# A nanobody against an Spx/MgsR family regulator

The surface this nanobody covers consists of the target's C-terminal helix and tail, together with neighboring loops and helix ends. The target is an Spx/MgsR family RNA polymerase-binding regulatory protein from a Planctomycetota bacterium. All structures and binding outcomes here are computed, not measured.

Target sequence: MEMFGYRQCGTCRKAQQWLREHGHEIAMKPIRDTPPTVSQLRSMLEYLGGNRKRLINTSSKDYRESGLKDRLSDLSDDALMRELRSNGNLIKRPFLLCDGGGTTGFKEDEWRELLGPLPS

Starting nanobody: QVQLVESGGGLVQAGGSLRLSCTASGYKHSFNAMAWYRQAPGKERELVAAINNVGRTKYADSVKGRFTISRDNTKNTVSLQMDSLKPEDTAVYYCNALIVRVAIGLRTEFWGQGTQVTVSS

Numbering is sequential along each chain, rather than by an antibody scheme. Mutations are always in the nanobody, and each design is compared with the template, the best design so far.

## Design 1

In CDR3, R101 forms a salt bridge with target E46 and lies against Y47. What does R101->I do?

It is predicted to weaken binding. Isoleucine still touches Y47 but has no charge to pair with E46, which probably explains the loss.

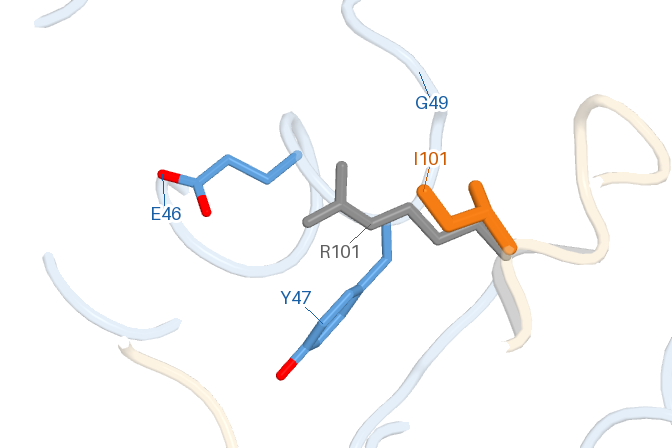
R101->I near target E46 and Y47, with the old side chain gray, the new one orange and target residues blue. The close-ups each come from a single predicted structure, whose polar contacts are dashed; the text goes by what most predictions agree on, which may be fewer bonds.

## Design 2

V100 in CDR3 rests on target E113. How does V100->P fare?

This design is much less likely to bind, by the model. Proline touches target E113 and P117, while binder K28 and H29 lose contacts with target E46 and Y47, and H29 moves to D99 and G100. Proline's rigid backbone may suit CDR3 poorly.

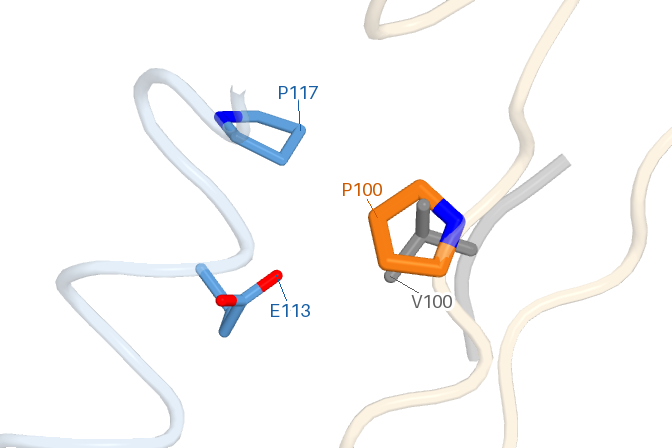
V100->P beside target E113 and P117.

## Design 3

N53 in CDR2 touches target D99 and hydrogen-bonds to the backbone of D99, L114 and G116. What follows from N53->R?

The mutation is expected to enhance affinity, and this design becomes the template. Arginine keeps the D99 and L114 bonds, lies along target C98 and L115, and adds a backbone-to-backbone bond with L115. Its length probably lets it pack and donate hydrogen bonds at once. Binder H29 again moves to target D99 and G100, and K28 loses its salt bridge.

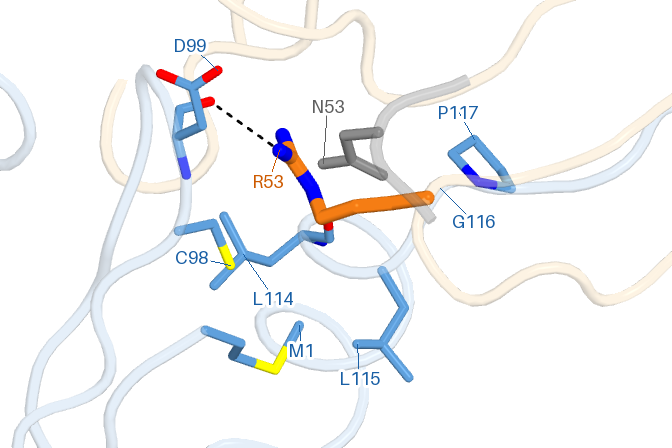
N53->R among target C98, D99, L114 and L115.

## Design 4

In CDR1, Y27 grazes target G100, and the backbone of S30 bonds to target D99. What about Y27->Q + S30->N?

Binding is predicted to weaken sharply. Q27 makes no lasting contact, and although N30 touches D99 and G100, binder H29 lets go of both. Either mutation could be unsettling the loop.

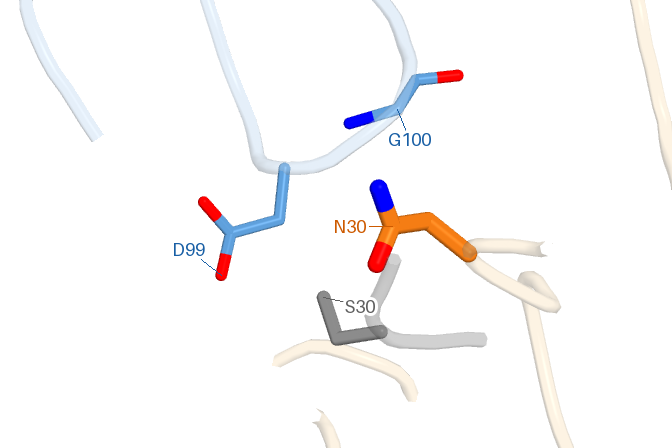
S30->N beside target D99 and G100.

## Design 5

K28 in CDR1 now only brushes target D99. Does K28->D matter?

Affinity is expected to stay about the same, so the template stands. Aspartate is just as peripheral, probably too exposed for its charge to count.

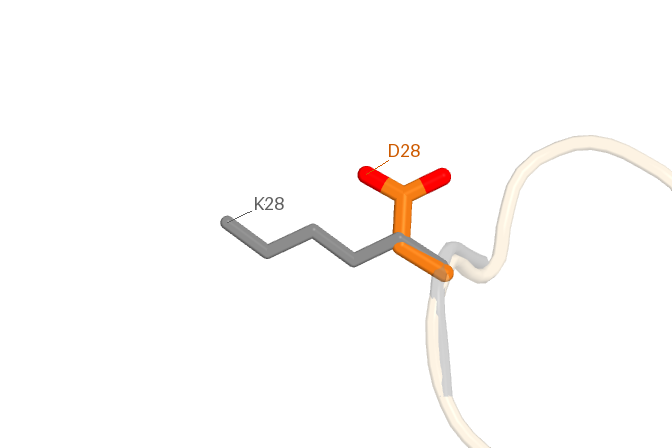
K28->D, with no target residue close enough to draw.

## Design 6

N32 in CDR1 bonds to the backbone of target E113 and L114, and A103 in CDR3 sits on target L48. What results from N32->W + A103->V?

The pair is expected to reduce affinity greatly. Tryptophan spreads over target P117 through P119, and valine additionally reaches E110. However, position 32 loses its L114 bond and binder R53 its D99 bond, suggesting that added bulk displaces polar contacts.

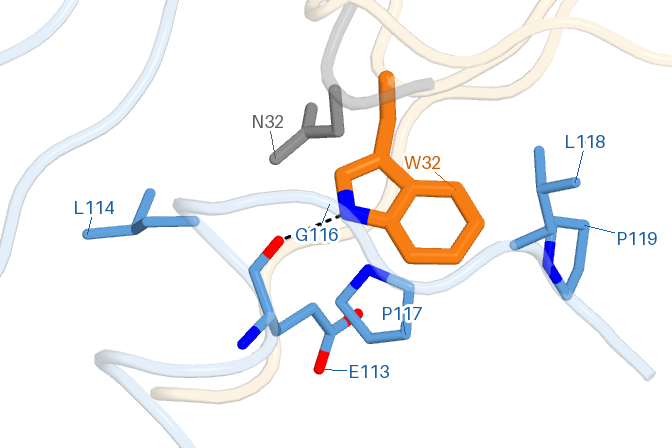
N32->W near target E113, L114 and P117 through P119.

## Design 7

R53 contacts target C98, D99, L114 and L115, while binder I99 in CDR3 has no stable partner. How does R53->N + I99->L compare?

By the model, it is less likely to bind. Asparagine bonds to D99 and L114 but gives up C98 and L115, and L99 finds no partner either. The reversion is the likelier cause, though the two are not separated here.

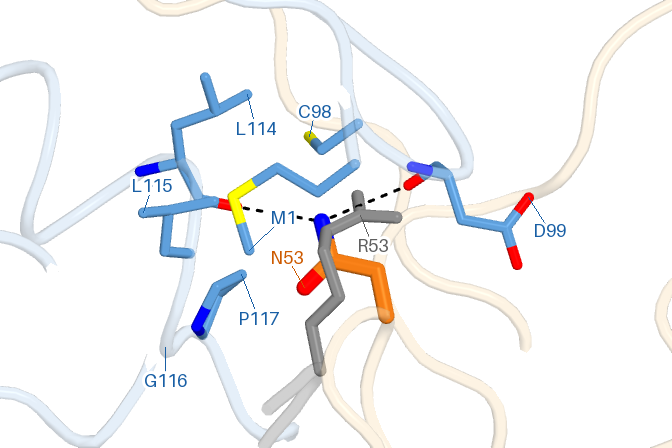
R53->N among target C98, D99, L114 and L115.

## Design 8

N52 in CDR2 nestles against target L115, G116 and L118, bonding to the G116 backbone. What happens with N52->W?

A large loss of affinity is predicted. Tryptophan touches G116 and P117 without the hydrogen bond, and binder L47 and A50 lose target P119. The ring probably crowds the tail.

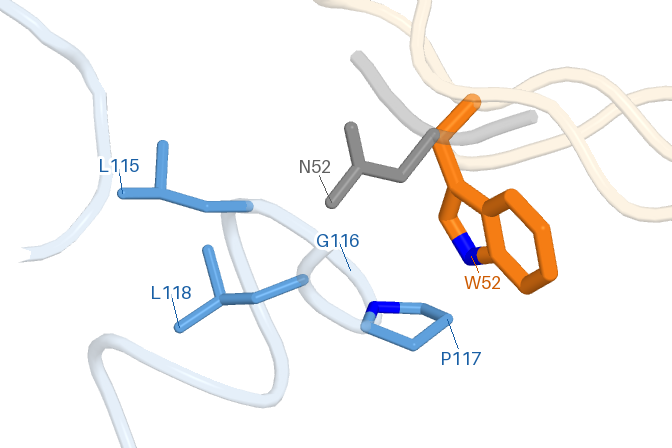
N52->W beside target L115 through L118.

## Design 9

N32 bonds to the backbone of target E113 and L114, and R107 in CDR3 forms a salt bridge with E113. What is the effect of N32->E + R107->D?

The design is far less likely to bind, by the model, and no reliable binding arrangement emerges. Both mutations probably replace hydrogen-bond donors with acids that are repelled near E113, but their shares are unknown.

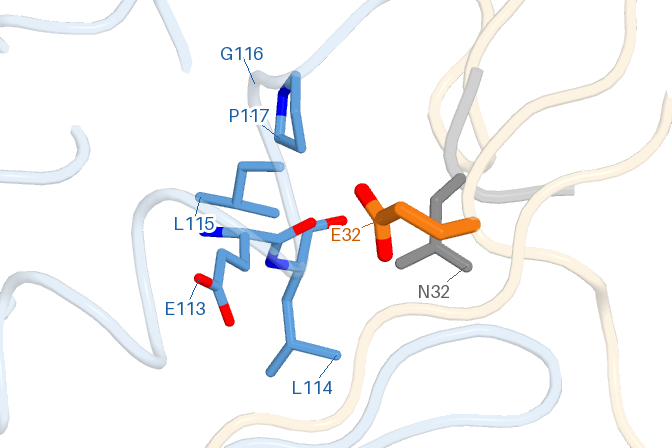
N32->E near target E113 and L114.

## Design 10

V102 in CDR3 lies against target E110, E113 and L114. How does V102->N turn out?

It is predicted to weaken binding markedly. The nanobody shifts, and asparagine touches target Y47 instead. A polar amide probably fits poorly against leucine and the glutamates' hydrocarbon stems.

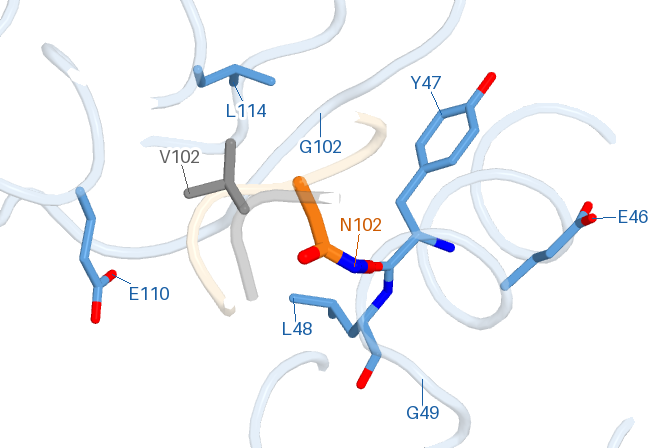
V102->N near target Y47, E110 and L114.

## Design 11

H29 and S30 both hydrogen-bond to target D99, and H29 also touches G100. What comes of H29->F + S30->P?

Expected affinity falls steeply. F29 contacts target E46, Y47 and G100, and P30 touches D99 and G100, but both bonds disappear. Phenylalanine's ring and proline's backbone cannot donate them, a plausible reason for the drop.

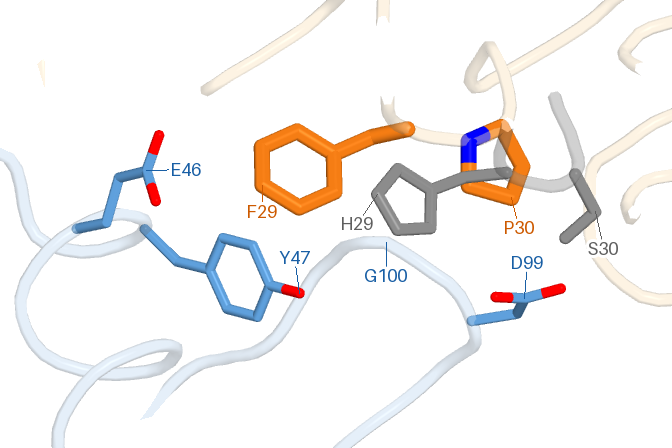
H29->F + S30->P near target E46, Y47, D99 and G100.

## Design 12

K58 in CDR2 touches target L118 and P119 and bonds to the backbone of P119 and S120. What does K58->Y do?

It is predicted to strengthen binding and is carried into the template. Tyrosine keeps only the packing on P119, so the contacts alone do not explain the gain. Aromatic rings often stack well on proline, which may matter here.

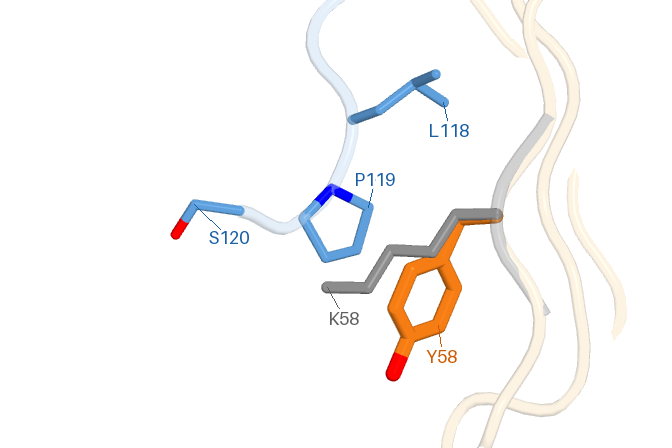
K58->Y beside target L118, P119 and S120.

## Design 13

V54 in CDR2 leans on target H24. Does V54->L change anything?

The design is about as likely to bind, by the model, and is not adopted. Leucine touches H24 and also L115, suggesting room for either hydrophobic side chain.

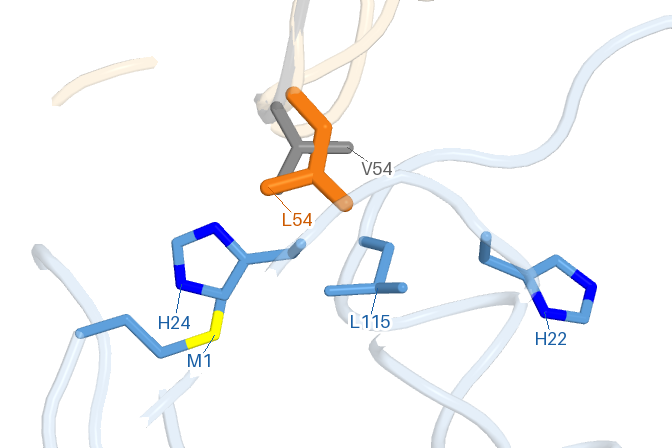
V54->L near target H24 and L115.

## Design 14

S30 makes two hydrogen bonds with target D99, and A50 in CDR2 skims target L118. How does S30->A + A50->F fare?

The combination is expected to reduce affinity. Alanine keeps only the bond from its own backbone. Phenylalanine covers target P117 through P119, but binder N32, L47 and N52 each lose a contact. The missing hydroxyl, the added bulk or both may be responsible.

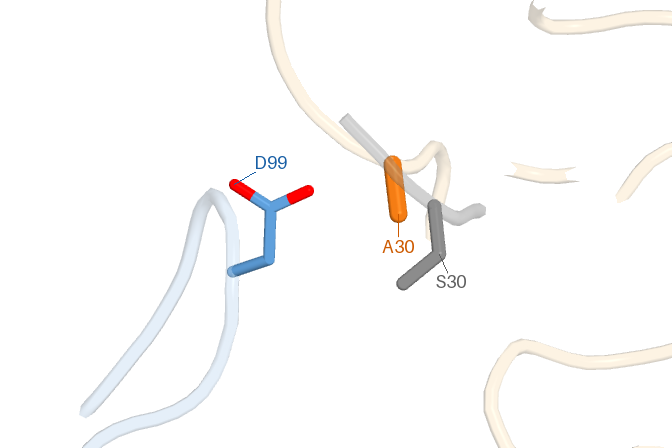
S30->A beside target D99.

## Design 15

A33 in CDR1 and V100 in CDR3 make only glancing contact with target P117 and E113, respectively. What follows from A33->V + V100->I?

This design is more likely to bind, by the model, and becomes the template. V33 packs against target G116 and P117, and I100 against E113 and P117. Modest enlargement probably fills space around the proline, though neither mutation can be credited alone.

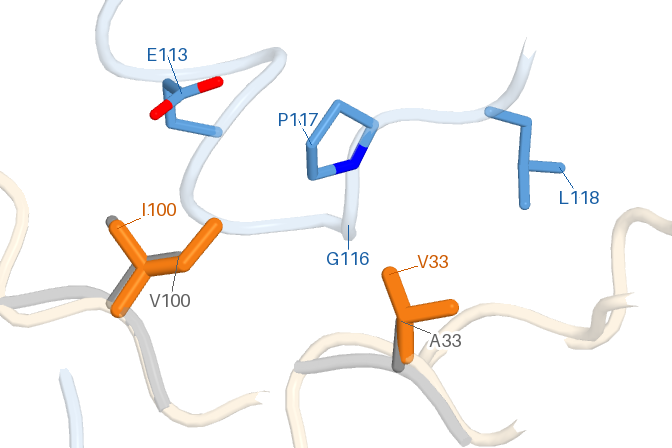
A33->V + V100->I near target E113, G116 and P117.

## Design 16

Y27 just reaches target G100. What about Y27->D?

Weaker binding is predicted. Aspartate has no lasting contact, and binder H29 loses target D99 and G100, as in design 4. Tyrosine may help by holding CDR1 in shape.

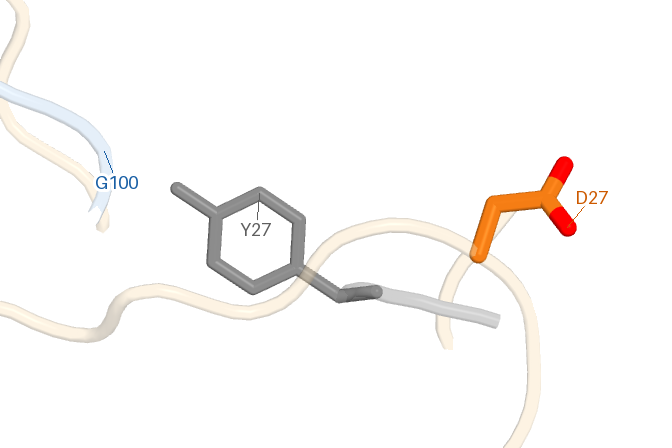
Y27->D near target G100.

## Design 17

R53 packs along target C98 and L115 and bonds to the backbone of D99, L114 and L115. What does R53->N do alone?

It is expected to reduce affinity substantially. Asparagine retains only D99, and binder H29 swings from target D99 and G100 to E46. This supports the inference that arginine's reach ties the loop and helix together.

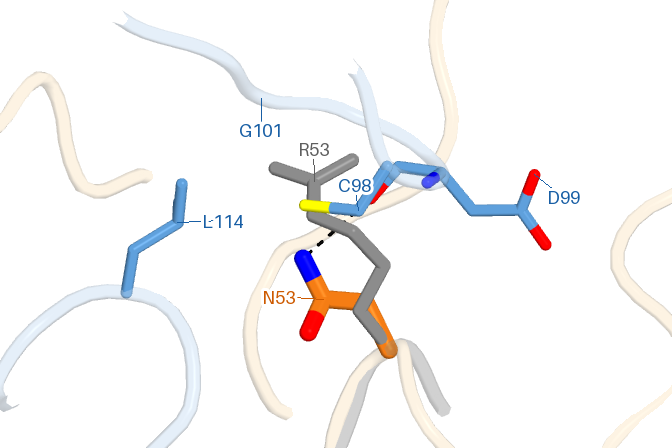
R53->N near target C98, D99 and L114, with the old binder laid onto the new pose.

## What this target wants

The best is design 15, carrying A33->V + N53->R + K58->Y + V100->I. By the model, it is far more likely to bind than the starting nanobody.

Final sequence: QVQLVESGGGLVQAGGSLRLSCTASGYKHSFNVMAWYRQAPGKERELVAAINRVGRTYYADSVKGRFTISRDNTKNTVSLQMDSLKPEDTAVYYCNALIIRVAIGLRTEFWGQGTQVTVSS

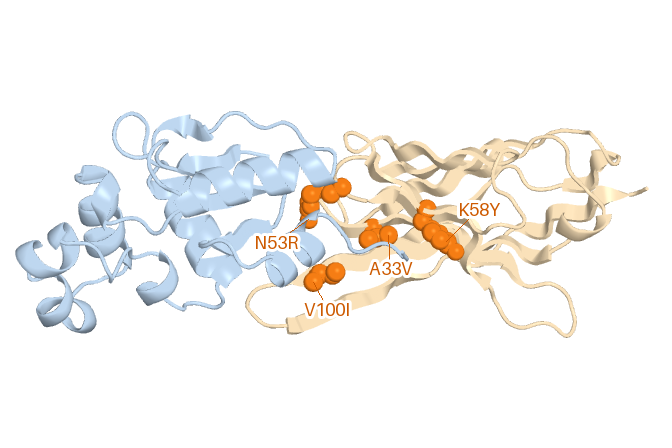
The final complex, with the target pale blue, the binder pale orange and side chains that differ from the start as orange spheres.

The predictions favor hydrogen-bond donors facing target D99 and the backbone from E113 to G116. Binder R53 and N52 have the clearest support, while H29, S30, N32 and the R107 salt bridge were altered only in pairs. Hydrophobic contacts complete the interface: V102 against the target helix, V33 and I100 around target P117, and Y58 on target P119. Binder Y27 and R101 are also best kept, whereas position 28 tolerates aspartate and position 54 leucine.

The predictions disfavor proline at binder position 100, asparagine at 102 and tryptophan at 52. Paired mutations also caution against large rings at 32 and 50, acids near target E113, and removing the donors that hold target D99.